# Substitutions in a minibinder against a Parenemella sanctibonifatiensis RNA-binding protein

Target, an RNA-binding protein from Parenemella sanctibonifatiensis (possibly a single domain): MDFAHDTQVALASAVALANEGQPDGLELSTVAQLQDWLDAEGYTGHRSRTRAELDEVLAFKTTLRAIWAAPSEEERVELVNAVLRDGPLVPQLVRHEGWEDWHLHPTSSDTPLPRRLAVEVALALVDLFRADGFDRLGWCGDPDCQMVFVDFTRNRSKKYCDTGLCANRAHQAAYRERHRDKTSN

Starting binder: MSPAEKIAELVQKFLKGELTEKDQEELKEQLKKYAEENGIELNDGYLYSAVVKVIADVAEETGNKELAELAQYDDHRVYEIYRIIKKK

Predicted structure:
Amino acid sequence: MDFAHDTQVALASAVALANEGQPDGLELSTVAQLQDWLDAEGYTGHRSRTRAELDEVLAFKTTLRAIWAAPSEEERVELVNAVLRDGPLVPQLVRHEGWEDWHLHPTSSDTPLPRRLAVEVALALVDLFRADGFDRLGWCGDPDCQMVFVDFTRNRSKKYCDTGLCANRAHQAAYRERHRDKTSN
Amino acid sequence: MSPAEKIAELVQKFLKGELTEKDQEELKEQLKKYAEENGIELNDGYLYSAVVKVIADVAEETGNKELAELAQYDDHRVYEIYRIIKKK
């Protein structure tokens, strides 16, 4: 729990997972794709590398999307607390070979990967919510896009998902509206 | 009536605004039973996704397109069903 940097990393992983299956998003259709993604995100430790592990990660994706969709702060907290209650929470300080800093691992090393992932993401959401960041959980402003994001901008001004495509489409539409032909102006 | 057909019937009553409190208890019991029989996790952190999965599986099993559509979205009606199942 550092802390803002570790929280941002965990929330970036959460956003990628929540957007799995969306156009231009992460694809986790196979066990191999899950392993590649976990490697890219830096998840270490035991993995069963089974369809059941993949299915459980995708079940957590569904919970994440529900957290974005929940109609109130109280209901968002309720969903996060449900993940934390499942745990298991067995916090410990760990230092990996070759690393200088001690890190907090909220679960034991024998906790299945999907539960390790879910607890780490839930704790990052706790950090976000404690910093009055409920409104930083956003939905892309493009009406044809169902992607979610976390808004880390200083003035909470992010309107579109991280692909860049939806923001660019909106800017081009606004430009065309300002430059309609003479009869329209 | 199969457990899937019973769940579909109760969800359709919910969608019509006709689900009684007695029906809510039956829906909770039938959904939990279906999940257990089909290996769907019901732990607190998975409960919402379990509700979605049961609705989707029941929709496929019964050919019910209304339930299939319900299962596709982050829909407030699925959230309301989740609240019914979570209650007590």

All structures and binding outcomes were computed, and none has been tested experimentally.

## 1. Candidate D44T

The binder substitution D44T was predicted to impair binding relative to the starting design, the current lead. In a binder loop, D44 had packed on target A82, formed a salt bridge with target R85 and hydrogen-bonded through its backbone to target D86. The candidate could not be placed reliably, plausibly because threonine lacks the charge to pair with R85.

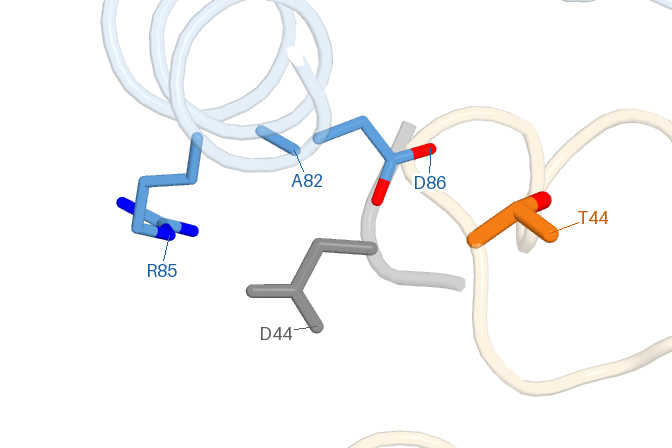
D44T beside target A82, R85 and D86, with the old side chain gray, the new one orange and target residues blue. Throughout, dashed lines are the polar contacts of just the one model drawn; the text goes by what most predictions agree on, which may be fewer bonds.

## 2. Candidate N43H/S49N/R83Y

N43H/S49N/R83Y scored below the current lead. Binder loop residue N43 had only grazed target D86 and R115, S49 in helix 3 had rested on target A59 and T62, and R83 in helix 5 had paired with target E75. Tyrosine cannot make that salt bridge, but with no dependable pose, the substitutions' effects could not be separated.

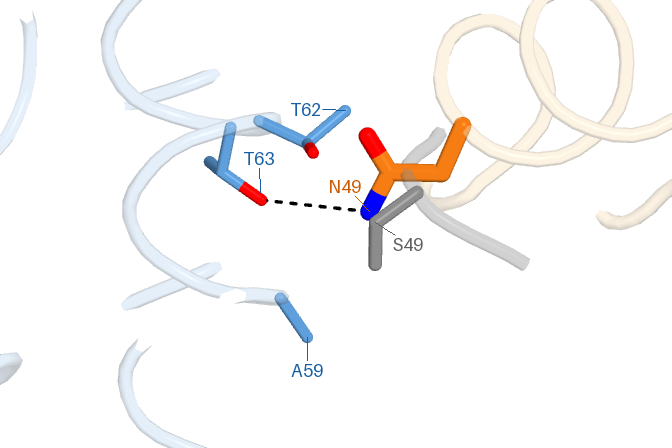
S49N with target A59, T62 and T63.

## 3. Candidate N43Q

Predicted affinity decreased with N43Q alone. Glutamine lengthened the side chain while keeping its amide, and the binding mode became uncertain. The marginal contacts of N43 with target D86 and R115 did not explain the loss.

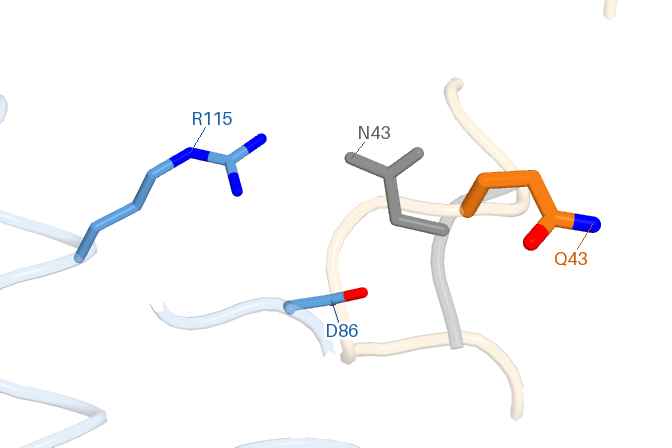
N43Q laid onto the earlier design's pose, near target D86 and R115.

## 4. Candidate E41K/G45P/Y79F

E41K/G45P/Y79F was expected to be a weaker binder. Binder loop residue E41 had made no consistent contact, the G45 backbone had hydrogen-bonded to target T63 and D86, and Y79 in helix 5 had lain against target A70, E75 and L79. Proline removes a backbone NH and restricts the loop, one possible reason that no convincing complex emerged, although it was not tested alone.

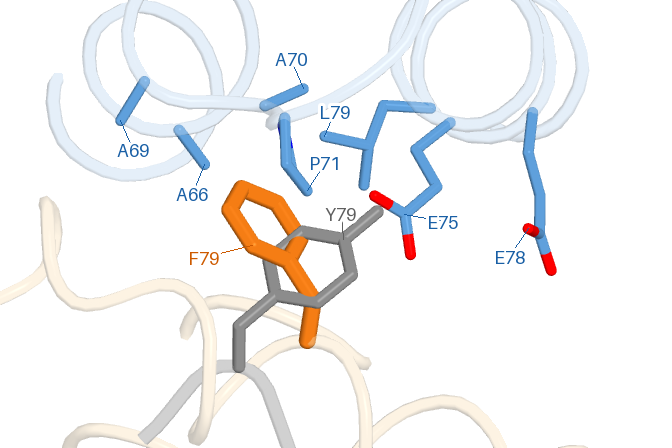
Y79F among target A70, E75, L79 and neighboring residues.

## 5. Candidate D74S

D74S was predicted to be deleterious. Binder loop residue D74 had packed against target R65 and W139, forming a salt bridge with the arginine. Serine is shorter and uncharged, so losing that pairing may explain why the pose was poorly defined.

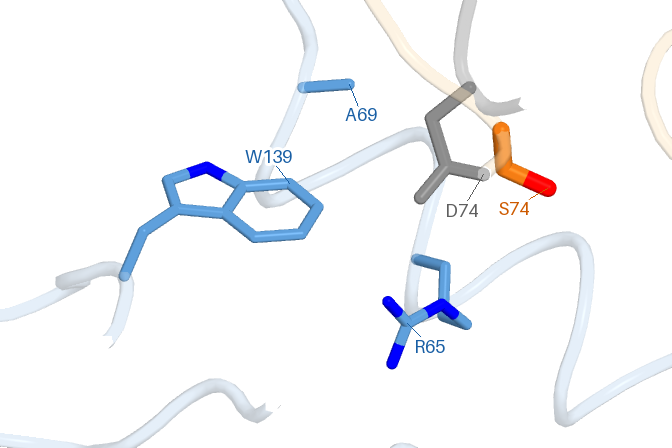
D74S near target R65, A69 and W139.

## 6. Candidate S49I

With S49I, predicted affinity fell. The binder's small serine had sat against target A59 and T62, whereas the isoleucine candidate had no well-supported placement. This suggested limited room for a bulky, branched side chain between the two helices.

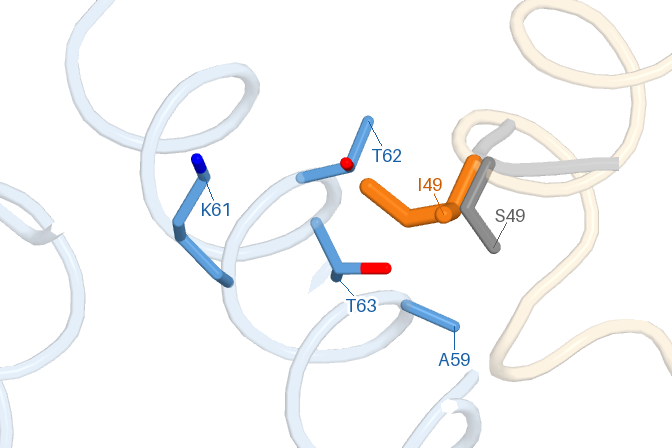
S49I laid onto the earlier design's pose, facing target A59, K61, T62 and T63.

## 7. Candidate R83W

R83W scored below the current lead. Binder R83 had both packed on target E75 and formed a salt bridge with it, and the tryptophan candidate could not be positioned with confidence. Like the earlier tyrosine, tryptophan offered a neutral ring to an acidic site that probably prefers a positive charge.

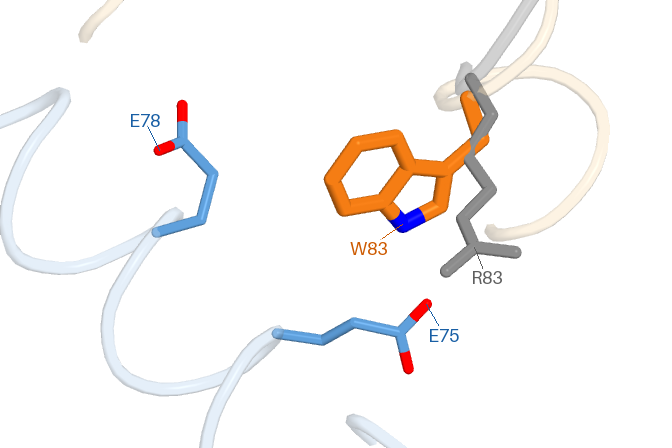
R83W beside target E75 and E78.

## 8. Candidate D44V/Y46M/D74E

D44V/Y46M/D74E was predicted to impair binding. Valine removed the charge that had paired with target R85, and methionine replaced a loop tyrosine that had packed on target E56 and A59 and hydrogen-bonded to E56. D74E kept the acid facing target R65 but lengthened it. The pose was unresolved and no single cause was isolated.

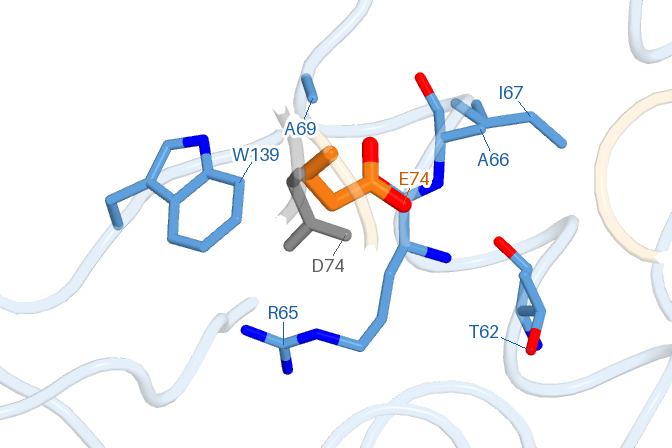
D74E laid onto the earlier design's pose, near target R65, A69 and W139.

## 9. Candidate Y46W

Predicted affinity increased sharply with Y46W, which became the current lead. Tryptophan gave up the tyrosine's hydrogen bond to target E56 but kept the packing on E56 and A59 and extended it to target F60, P114 and R115. The larger ring probably covered this surface more completely.

Elsewhere, binder Y48 reached target L79, and binder E41 gained a salt bridge with target R115 while approaching the like-charged E56. Binder G45 lost its hydrogen bond to target T63.

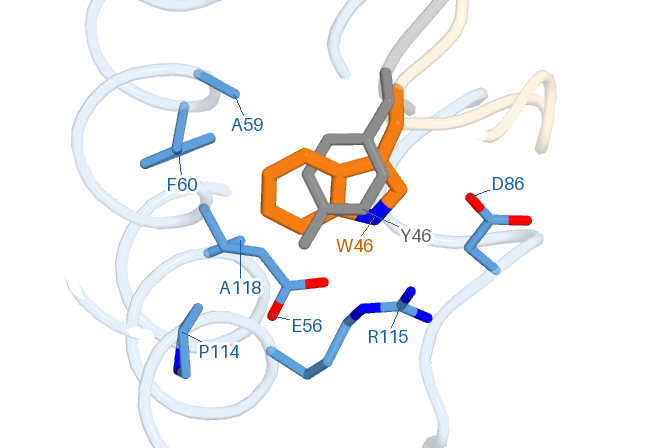
Y46W among target E56, A59, F60, P114 and R115.

## 10. Candidate D44E

D44E was predicted to improve binding and was carried forward with W46. Glutamate preserved the contact with target A82 and the salt bridge with target R85, and also packed against R85, although binder G45 lost a backbone hydrogen bond to A82. Together with D44T, this suggested that the site rewards a negative charge, particularly on a longer side chain.

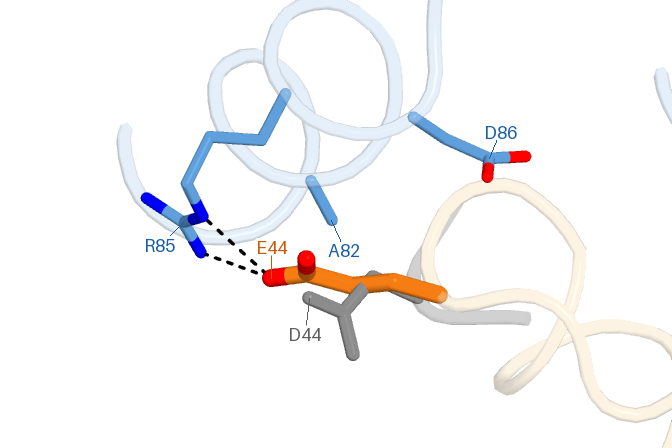
D44E beside target A82, R85 and D86.

## 11. Candidate H76F

H76F was expected to be a weaker binder than the current lead. Histidine in binder helix 5 had just brushed target P71, whereas phenylalanine packed on target A69, A70, P71 and E75. The broader contact did not account for the outcome, and the substitution was dropped.

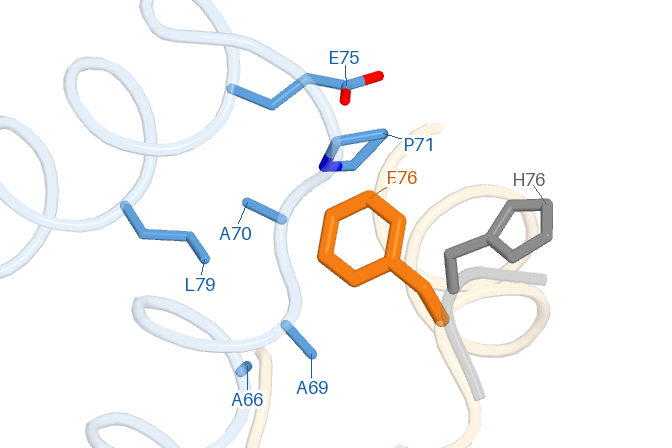
H76F near target A69, A70, P71 and E75.

## 12. Candidate S49P

S49P was predicted to be strongly deleterious. Proline still packed on target A59 and T62, and the only loss was the like-charge approach of binder E41 to target E56, so contacts offered no explanation. Proline's rigid ring and missing NH may have strained binder helix 3.

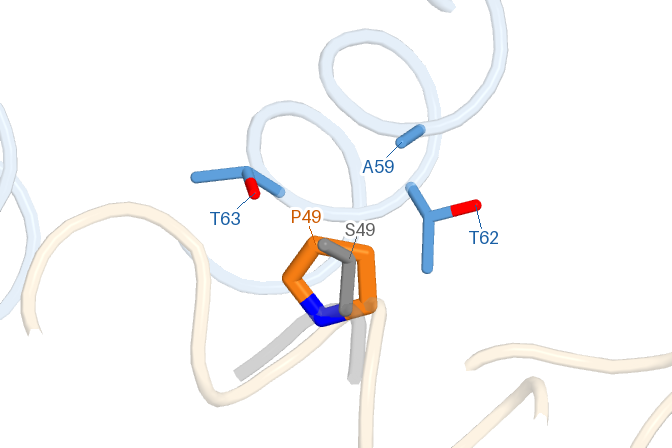
S49P against target A59, T62 and T63.

## 13. Candidate E44M/W46F/K86E

E44M/W46F/K86E scored far below the current lead and gave no trustworthy pose. Methionine removed the charge paired with target R85, and phenylalanine shrank the ring that had lain on target E56, P114, R115 and A118. In binder helix 5, K86E reversed a charge that had paired with target E78, albeit close to the positive R85. Any of these could have contributed.

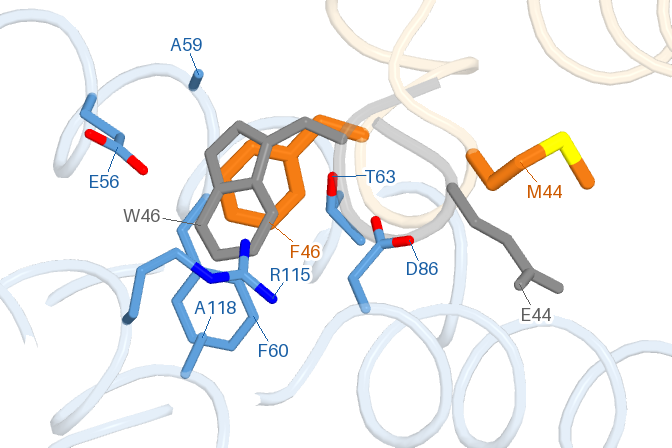
W46F and E44M with target E56, A59, F60, D86, R115 and A118.

## 14. Candidate E41L/E44Q/K86R

Predicted affinity decreased steeply for E41L/E44Q/K86R. Binder L41 packed on target E56 but gave up the salt bridge with target R115. Binder Q44 exchanged its salt bridge with target R85 for a hydrogen bond, while binder R86 packed on target E78 and paired with E75 instead.

Binder Y79 lost a hydrogen bond to target E78, and new ones formed from binder residues 44, 45 and 46 to target D86, T63 and E56, respectively. These apparently did not offset neutralizing the loop's acids, though no substitution was isolated.

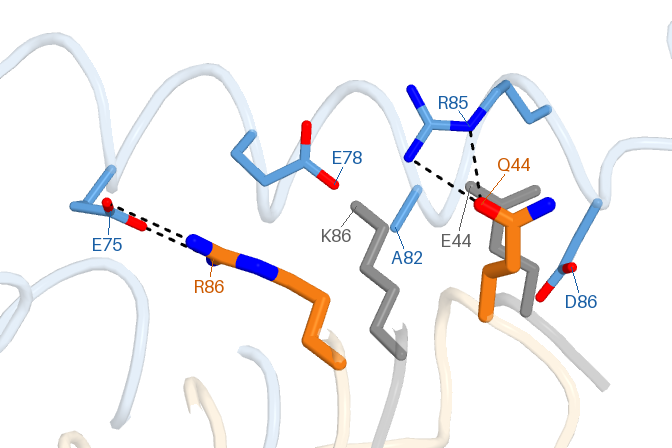
E44Q and K86R with target E75, E78, A82, R85 and D86.

## 15. Candidate G45A/W46R/Y48F

G45A/W46R/Y48F was predicted to impair binding severely. Binder A45 packed on target D86, replacing a backbone hydrogen bond. R46 traded the tryptophan's broad packing for salt bridges with target E56 and D86, close to the like-charged R115. In helix 3, F48 retained target T62 and A66 but lost L79.

The pose shifted, bringing binder D75 against target R65 and W139, while binder E41 lost its salt bridge and E44 its packing on target R85. Given the result for Y46W, removing the indole was a plausible but unproven cause.

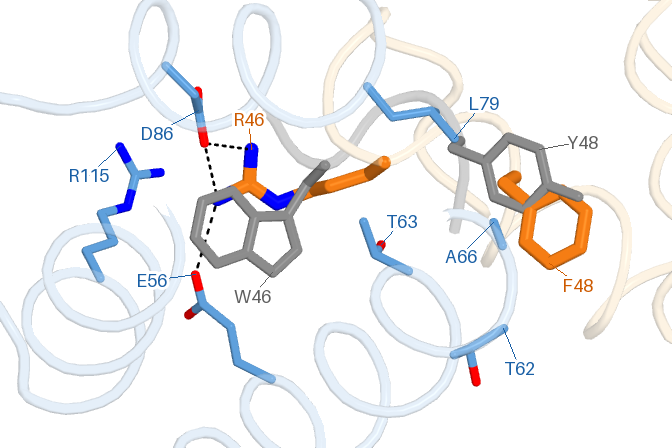
W46R and Y48F with target E56, T62, A66, L79, D86 and R115.

## 16. Candidate G45A/Y73N/D75V

G45A/Y73N/D75V was predicted to be beneficial and became the current lead. Binder A45 packed on target A82 and D86 in place of glycine's hydrogen bond. Positions 73 and 75 had lacked steady contacts, but N73 in helix 4 now made a backbone hydrogen bond to target Q146, and V75 in helix 5 packed on target R65, A69 and W139.

The pose shifted, bringing binder H76 onto target A69 and W139 and binder Y79 onto target A66. Binder E41 moved away from target E56 and R115, and E44 lost its packing on target R85. Added nonpolar contact may explain the gain, but no substitution could be credited individually.

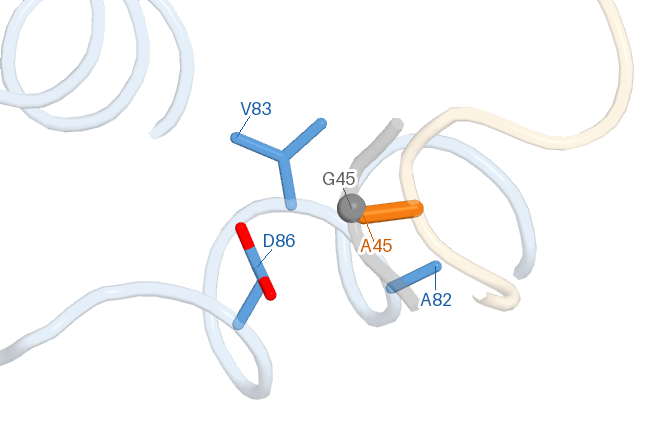
G45A beside target A82, V83 and D86.

## 17. Candidate H76F

On this background, H76F was predicted to be roughly neutral, and histidine was retained. Both side chains packed on target A69 and W139. Phenylalanine thus offered no predicted advantage in either pose.

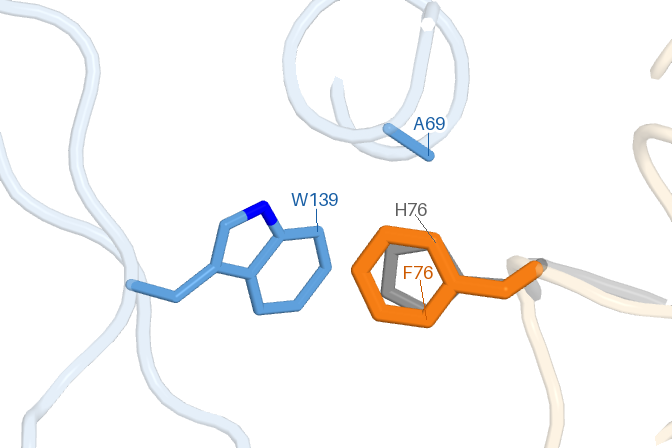
H76F against target A69 and W139.

## Final design and target preferences

The best design was candidate 16, carrying D44E/G45A/Y46W/Y73N/D75V. It was expected to be a much stronger binder than the starting design, and its interface was modeled with confidence.

Final binder: MSPAEKIAELVQKFLKGELTEKDQEELKEQLKKYAEENGIELNEAWLYSAVVKVIADVAEETGNKELAELAQNDVHRVYEIYRIIKKK

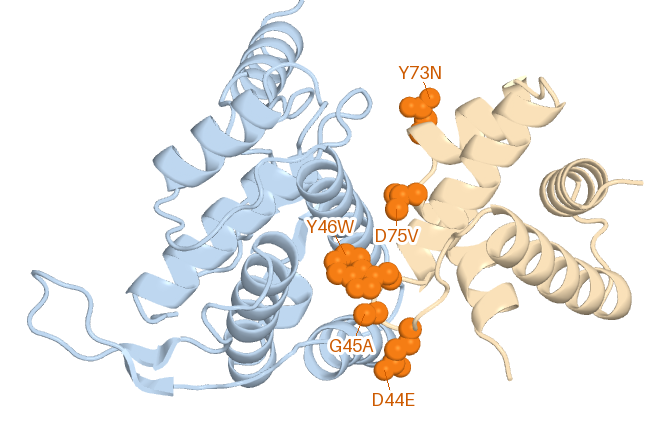
The whole final complex, with the target pale blue, the binder pale orange and side chains that differ from the start as orange spheres.

The predictions favored a large aromatic side chain at binder position 46, where the final tryptophan packed on target A59 and F60 and hydrogen-bonded to target D86. They also favored an acid at 44, preferably glutamate, facing target R85. Small serine suited position 49 against target A59 and T62, with binder Y48 and V52 also covering T62.

Along binder helix 5, the favored design placed V75 and H76 on target A69 and W139, and the aromatic Y79 and Y82 on target L79. Positive R83 and K86 met target E75 and E78. Binder A45, N73 and V75 were supported only as a set.

The predictions disfavored neutralizing binder position 44, isoleucine or proline at 49, an aromatic at 83 and, in the starting pose, glutamine at 43 or serine at 74. Every candidate that replaced W46 scored far lower, though each carried other substitutions. Extra contacts alone, as with H76F, did not guarantee higher predicted affinity.